Engineer: The target is a BolA-like protein from Meloidogyne: MSSDNLQTESILKLLRGQFPEENGDVVKVEDISGGCGAMFKVSVESTQFEGIPKVKQHKMINEVLKKEIKEMHGIVIETKPLKK

The starting binder is a nanobody: QVQLQESGGGLVQAGGSLRLSCAASGRTSSIKAMGWFRQAPGKEREFVAAILLSLDVEKYVDSVKGRFTISRDNSKNTVYLEMNSLKPEDTAVYYCGASSASNFYSMSVGGVAYWGQGTQVTVSS

The predicted pose of the binder on its target:
């Protein structure tokens, strides 16, 4: 049910702006605090990550969500480079 | 209306270094990514490096990794390409490109919205 709340949808929309599905990017957002909107897990798979160190892949996520993360108690970020 | 002006090209011996600059003017607030492309005689224009301006994340073509560095100044109107350990194969016209989308997909020959006029880089042995 967490994917349907306004915070989850807002986070998903922001990430899909950076990681468009039409280019094959996969974005998943899950409220891992039982629907309370306090903690989120974010997973992004993208060819944009190819050749980019893990730290910078996570930096891309953190910068996209910079304002939103301030409203969270925690976030789990997972990134996976895709090969074309 | 965005105008891009490259500078810093020239003739250099193999193993040498050059620094290219690309200054953006006009409605620069619409620019979200900038980068460099190059075109050797008889070849198609190819991606070299790009930077996502708000995210400050860079990407390079494999052939220049470790030798070239893209950066920008704090004003965000100018990007640079520091080219070290230059090879004759790096000889090309280098073009600055800019995009209104903040992703690397837009930094492709077909995705770039604004091009500069190019600056010649010639690497002699």
């Amino acid at each position: 049910m967490s994917s349907d709340n306004l915070q989850t949808e807002s986070i998903l929309k922001l990430l899909r702006g950076q990681f468009p599905e039409e280019n094959g990017d996969v974005v998943k957002v899950e409220d891992i605090s039982g629907g309370c909107g306090a903690m989120f897990k974010v997973s992004v798979e993208s060819t944009q990550f190819e050749g980019i160190p893990k730290v910078k892949q996570h930096k891309m996520i953190n910068e996209v969500l910079k304002k939103e993360i301030k409203e969270m108690h925690g976030i789990v970020i997972e990134t996976k480079p895709l090969k074309k | 209306q965005v105008q891009l002006q490259e500078s810093g090209g020239g003739l250099v011996q193999a193993g040498g270094s050059l620094r290219l600059s690309c200054a953006a003017s006009g409605r620069t607030s619409s620019i979200k990514a900038m980068g460099w492309f190059r075109q050797a005689p008889g070849k198609e224009r190819e991606f070299v490096a790009a930077i996502l301006l708000s995210l400050d994340v860079e990407k390079y073509v494999d052939s220049v990794k470790g030798r070239f560095t893209i950066s920008r100044d704090n004003s965000k109107n100018t990007v640079y390409l520091e080219m070290n350990s230059l090879k004759p194969e790096d000889t090309a016209v280098y073009y600055c490109g800019a995009s209104s989308a903040s992703n690397f997909y837009s930094m492709s020959v077909g995705g770039v919205a604004y091009w500069g006029q190019g600056t010649q880089v010639t690497v002699s042995s």

Where does it sit?

Analyst: Numbering each chain sequentially, CDR2 lies against the target's helical K56, K59, M60 and E63, and reaches T47, Q48 and loop residue I52. CDR3 meets the target's Q18, P20, N23, D25, S46 to Q48, and I52. All structures and binding effects here are computed, and none is an experimental finding. Each candidate is compared with the incumbent, the best design so far.

Engineer: Is L55G, in CDR2, worth synthesizing for tighter binding?

Analyst: No, it is predicted to bind far worse. The binder's L55 rests against the target's E63. Glycine removes that side chain and loosens the backbone, which may be why no reliable binding pose emerges.

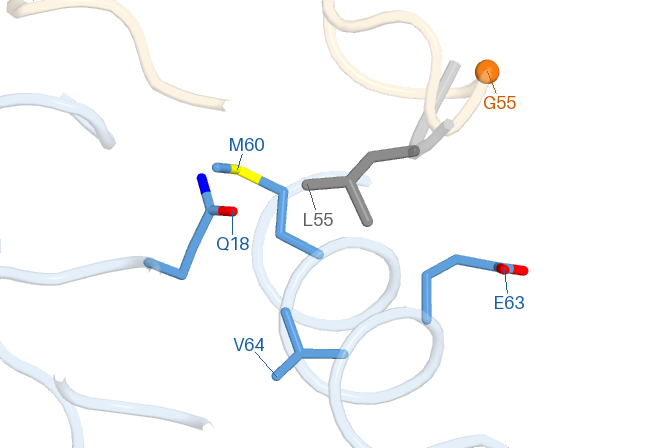
L55G laid onto the earlier pose near target Q18, M60, E63 and V64, with the old side chain gray, the new one orange and target residues blue. Only one of the repeated predictions is pictured each time, with dashes for its possible hydrogen bonds; the description keeps to bonds found in a majority of the models.

Engineer: Is L55F expected to enhance or reduce affinity?

Analyst: Expected to enhance it. Phenylalanine keeps the contact with the target's E63, adds Q18, M60 and V64, and makes a backbone hydrogen bond to the target's K59. The broad ring seems to cover this partly hydrophobic patch more fully. This candidate becomes the incumbent.

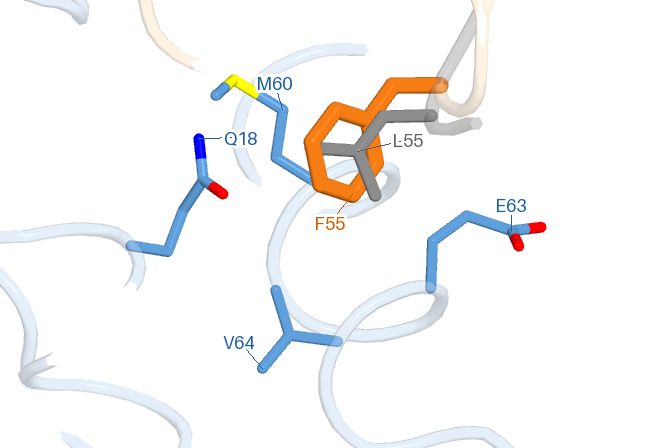
L55F with target Q18, M60, E63 and V64.

Engineer: Is Y105L, in CDR3, tolerated without loss of affinity?

Analyst: No, a large loss is predicted. The tyrosine packs against the target's P20, N23, D25 and Q48 and hydrogen-bonds to D25, S46 and T47. Leucine, shorter and nonpolar, only grazes T47. The binder's F104 also loses hold of the target's Q48, and new contacts elsewhere apparently cannot compensate.

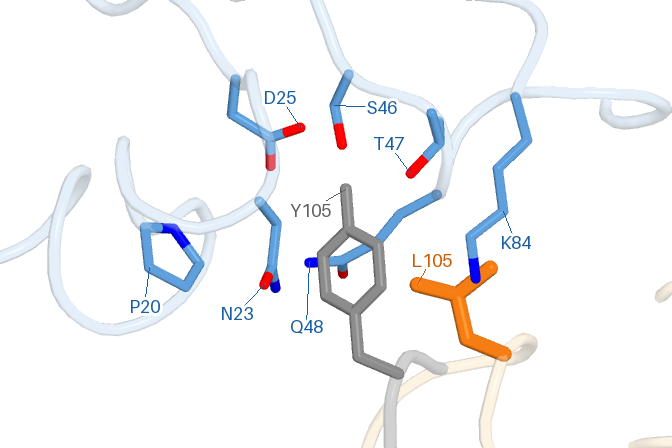
Y105L with target P20, N23, D25 and S46 to Q48.

Engineer: Would V57E, in CDR2, be worth making?

Analyst: No, predicted binding is much weaker. The valine nestles against the target's I52, K56 and M60, while the glutamate candidate has no dependable pose. Despite the nearby lysine, burying a charge against isoleucine and methionine is probably costly.

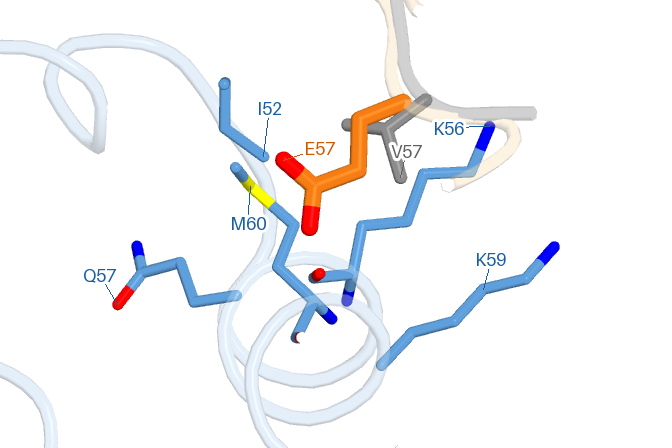
V57E laid onto the earlier pose near target I52, K56 and M60.

Engineer: Which way should N103R, in CDR3, move affinity?

Analyst: Down, by prediction. The asparagine only brushes the target's Q18 and Q48. Arginine instead hydrogen-bonds to the backbone of the target's G17, which perhaps does not repay immobilizing such a long, flexible side chain.

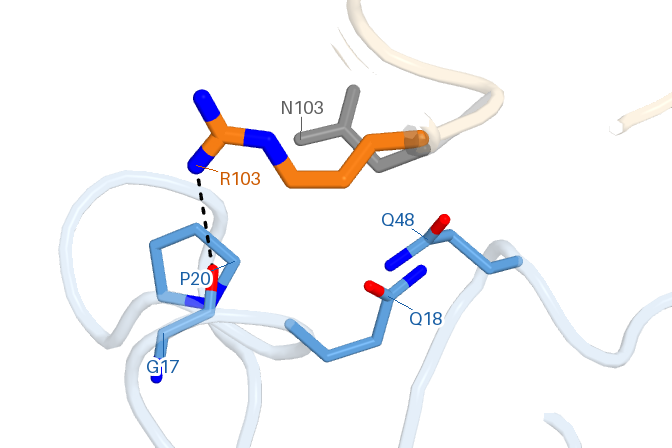
N103R with target G17, Q18, P20 and Q48.

Engineer: Does the binder tolerate Y105W?

Analyst: No, it is expected to lose affinity. Tryptophan preserves the packing and the hydrogen bond to the target's T47, but not the bonds to D25 and S46. The binder's F104 loses the target's Q48, though D56 gains a salt bridge to the target's K59. A bigger ring seems unable to reproduce tyrosine's polar fit.

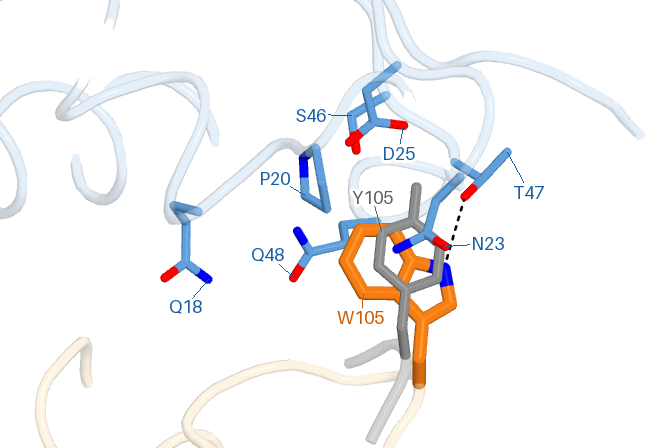
Y105W with target P20, N23, D25 and S46 to Q48.

Engineer: Does D56W, in CDR2, merit synthesis?

Analyst: No, it is modelled to bind far worse. The aspartate lightly touches the target's K56 and K59; tryptophan only skims the latter, and the binder's own K59 comes off the target's I52. Trading a negative charge for bulk beside two lysines plausibly explains the loss.

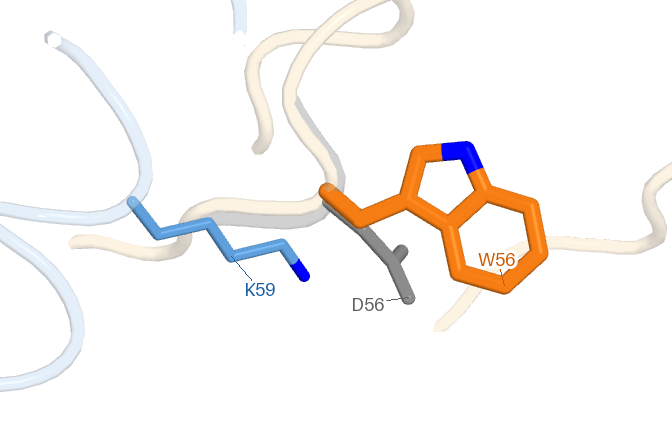
D56W with target K59.

Engineer: Is S29D, in CDR1, enhancing or reducing?

Analyst: Expected to be neither. Neither serine nor aspartate makes lasting contact with the target here, so the added charge has no evident partner. The incumbent stays.

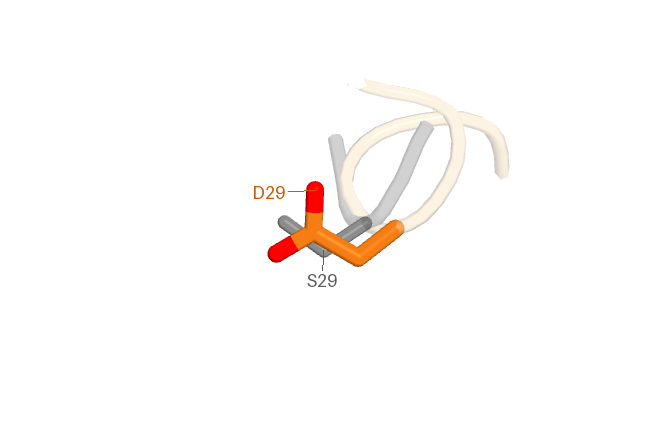
S29D, with no target residue close enough to draw.

Engineer: Can the binder take Y105G without losing affinity?

Analyst: No, predicted affinity drops sharply. Glycine offers neither the ring nor the hydroxyl that engage the target around D25 and T47, and the candidate finds no trustworthy pose.

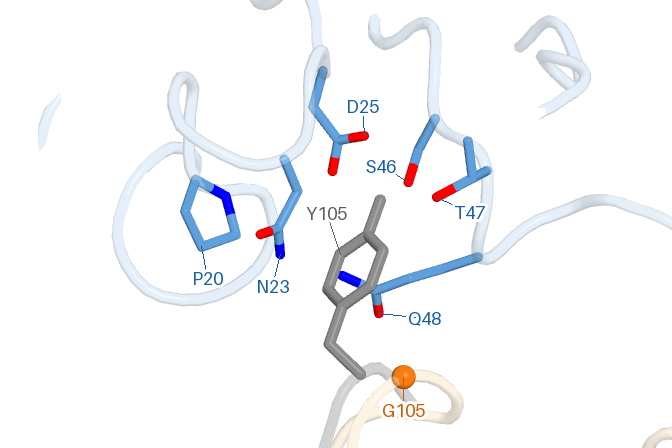
Y105G with target P20, N23, D25 and S46 to Q48.

Engineer: Is Y105D worth synthesizing?

Analyst: No, it is predicted to bind worse. Tyrosine's network gives way to glancing contacts with the target's N23, T47, Q48 and K84. The binder's F55 and F104 lose backbone hydrogen bonds, although some contacts form elsewhere. Aspartate is probably too short, and may be repelled by the target's D25.

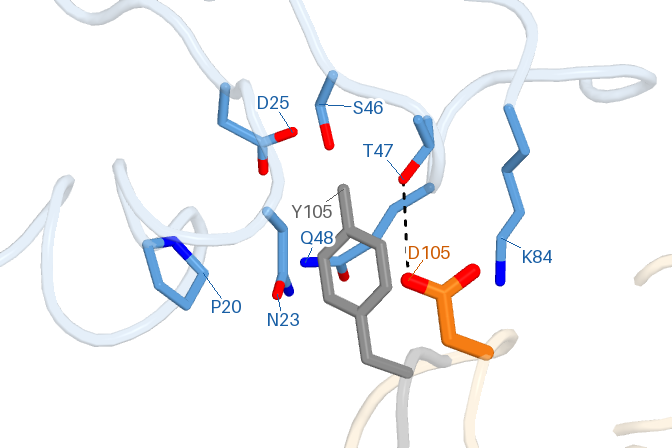
Y105D with target N23, D25, T47, Q48 and K84.

Engineer: Should Y105F raise or lower affinity?

Analyst: It is expected to lower it greatly. Only the hydroxyl is removed, yet the hydrogen bonds to the target's D25, S46 and T47 all vanish, and packing shrinks to N23 and Q48. The binder's K59 also leaves the target's I52. The hydroxyl appears to hold the ring in place.

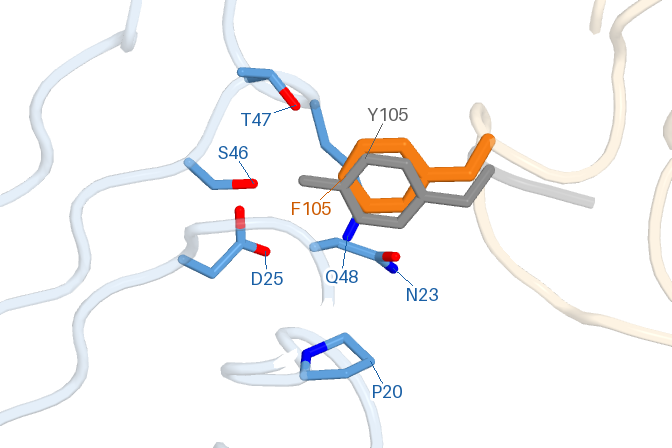
Y105F with target P20, N23, D25 and S46 to Q48.

Engineer: Is L53F, in CDR2, tolerated?

Analyst: Yes, and predicted affinity even improves. Neither leucine nor phenylalanine touches the target steadily, so contacts do not explain the gain; an effect on loop shape is only a guess. The change joins L55F in the incumbent.

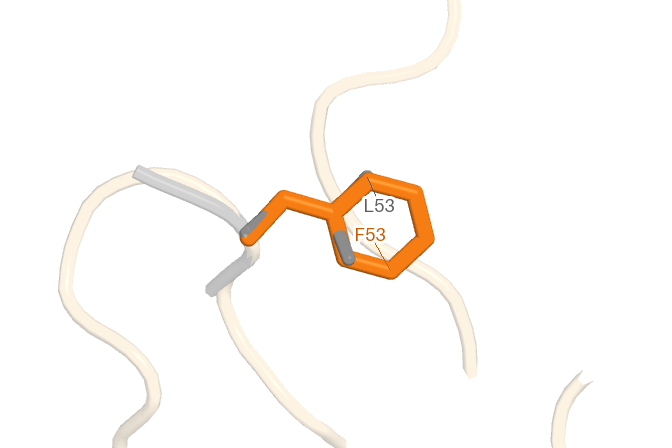
L53F, with no target residue close enough to draw.

Engineer: Would you make N103S for tighter binding?

Analyst: Yes, it is predicted to bind better. Asparagine's faint contacts with the target's Q18 and Q48 give way to a hydrogen bond from serine to Q48. A short polar group seems to fit here better than asparagine or arginine. The change is carried forward.

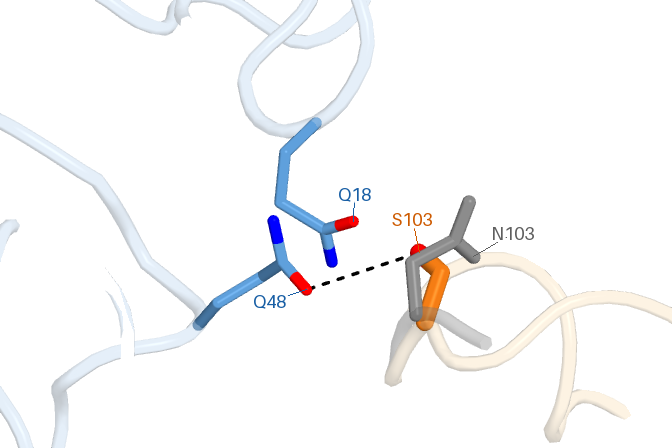
N103S with target Q18 and Q48.

Engineer: Is Y105Q likely to enhance or reduce affinity?

Analyst: Expected to reduce it. Glutamine hydrogen-bonds to the target's N23, D25 and T47, but gives up the S46 bond and the packing on P20 and D25. The binder's V57 and F104 lose the target's I52, while two backbone hydrogen bonds appear elsewhere. Polar bonding without the ring seems insufficient.

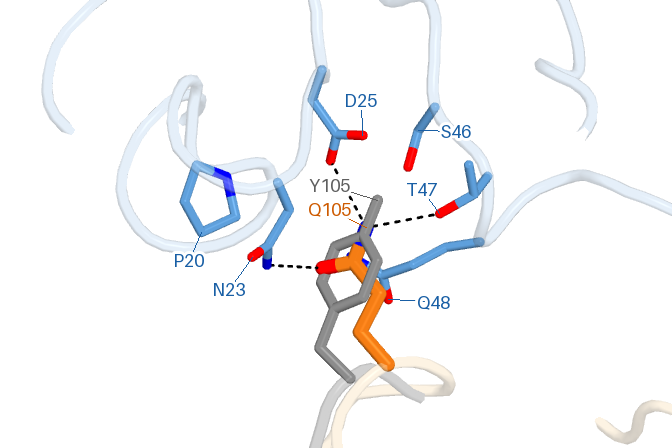
Y105Q with target P20, N23, D25 and S46 to Q48.

Engineer: Does affinity survive S54R, in CDR2?

Analyst: Yes, and it is predicted to rise. Serine hardly reaches the target's E63, whereas arginine lies against both E63 and V64. Its positive charge may also suit the glutamate, although no salt bridge is modelled. This is the new incumbent.

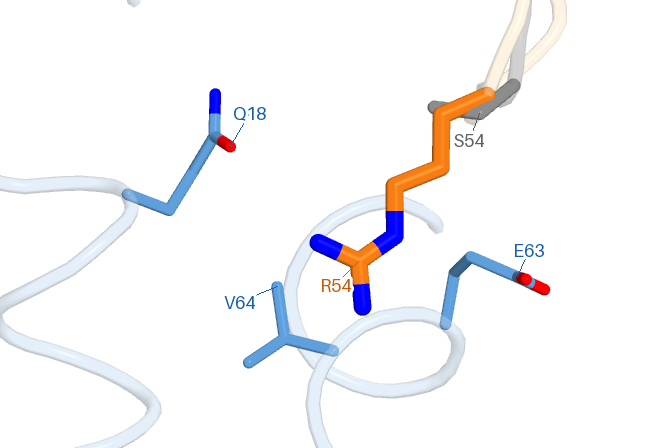
S54R with target Q18, E63 and V64.

Engineer: Is L52V, in CDR2, worth making?

Analyst: No, weaker binding is predicted. Leucine just reaches the target's M60, while the shorter valine has no stable contact, and the binder's Y105 slips off the target's P20. The leucine may help position both loops.

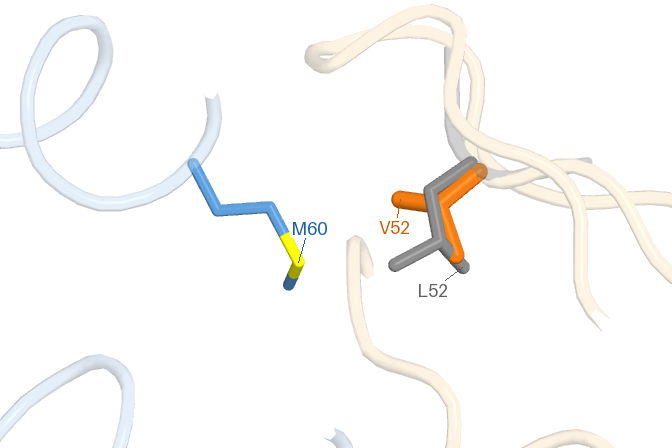
L52V with target M60.

Engineer: What is F55Y expected to do to affinity?

Analyst: Reduce it, by prediction. Tyrosine keeps phenylalanine's contacts and adds a hydrogen bond to the target's Q18, but the binder's R54 stops packing against the target's E63. The new bond may not offset disturbing that neighbour or taking the hydroxyl out of water.

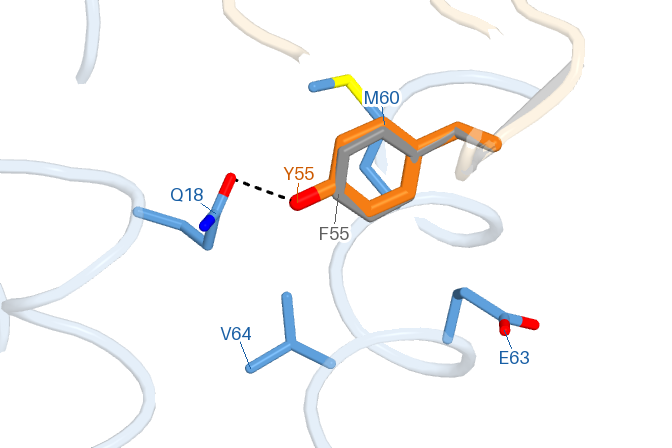
F55Y with target Q18, M60, E63 and V64.

Engineer: Is the reversion F55L tolerated?

Analyst: No, the predicted loss is large. Leucine still meets the target's Q18, M60 and E63, but loses V64 and the backbone hydrogen bond to the target's K59. The binder's R54 also leaves E63, and a new bond from its K65 to the backbone of the target's G51 seems little compensation. The ring again looks like the better fit.

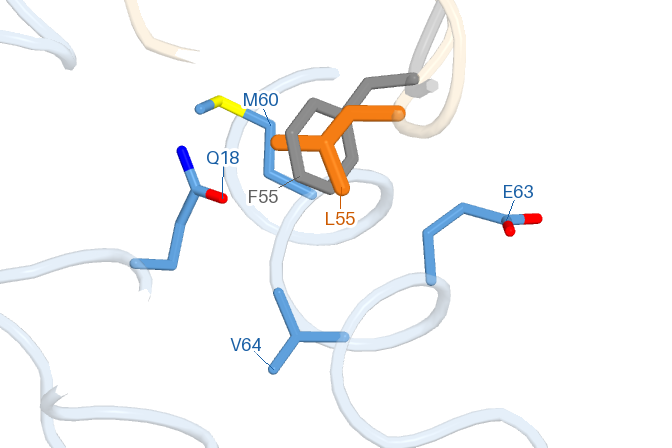
F55L with target Q18, M60, E63 and V64.

Engineer: Which design comes out best overall?

Analyst: The one carrying L53F, S54R, L55F and N103S, which has a confidently modelled interface and is predicted to bind far better than the start: QVQLQESGGGLVQAGGSLRLSCAASGRTSSIKAMGWFRQAPGKEREFVAAILFRFDVEKYVDSVKGRFTISRDNSKNTVYLEMNSLKPEDTAVYYCGASSASSFYSMSVGGVAYWGQGTQVTVSS

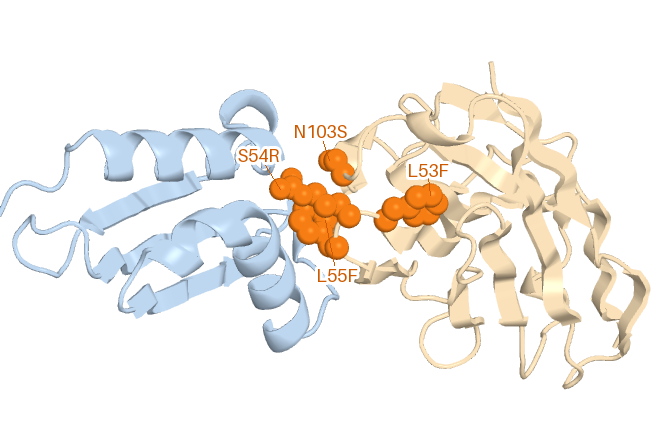
The final complex, with the target pale blue, the binder pale orange and side chains that differ from the start as orange spheres.

Engineer: What does this target want from a binder?

Analyst: In CDR2, the predictions favor phenylalanine at 55, covering the target's Q18, M60, E63 and V64, with arginine beside it at 54. They favor keeping L52, a compact hydrophobe at 57 against the target's I52, and aspartate at 56, which ends up salt-bridged to the target's K59. Phenylalanine at 53 helps for unclear reasons. The binder's E58 pairs with the target's K56, and the binder's K59 and F104 both rest on I52, though no candidate changes those three.

In CDR3, they favor a small hydrogen-bonding residue at 103, facing the target's Q48, and tyrosine at 105, whose ring and hydroxyl both seem needed for the polar patch around the target's D25, S46 and T47. They argue against every tested replacement of that tyrosine, and against glycine, leucine or tyrosine at 55, tryptophan at 56, glutamate at 57 and arginine at 103.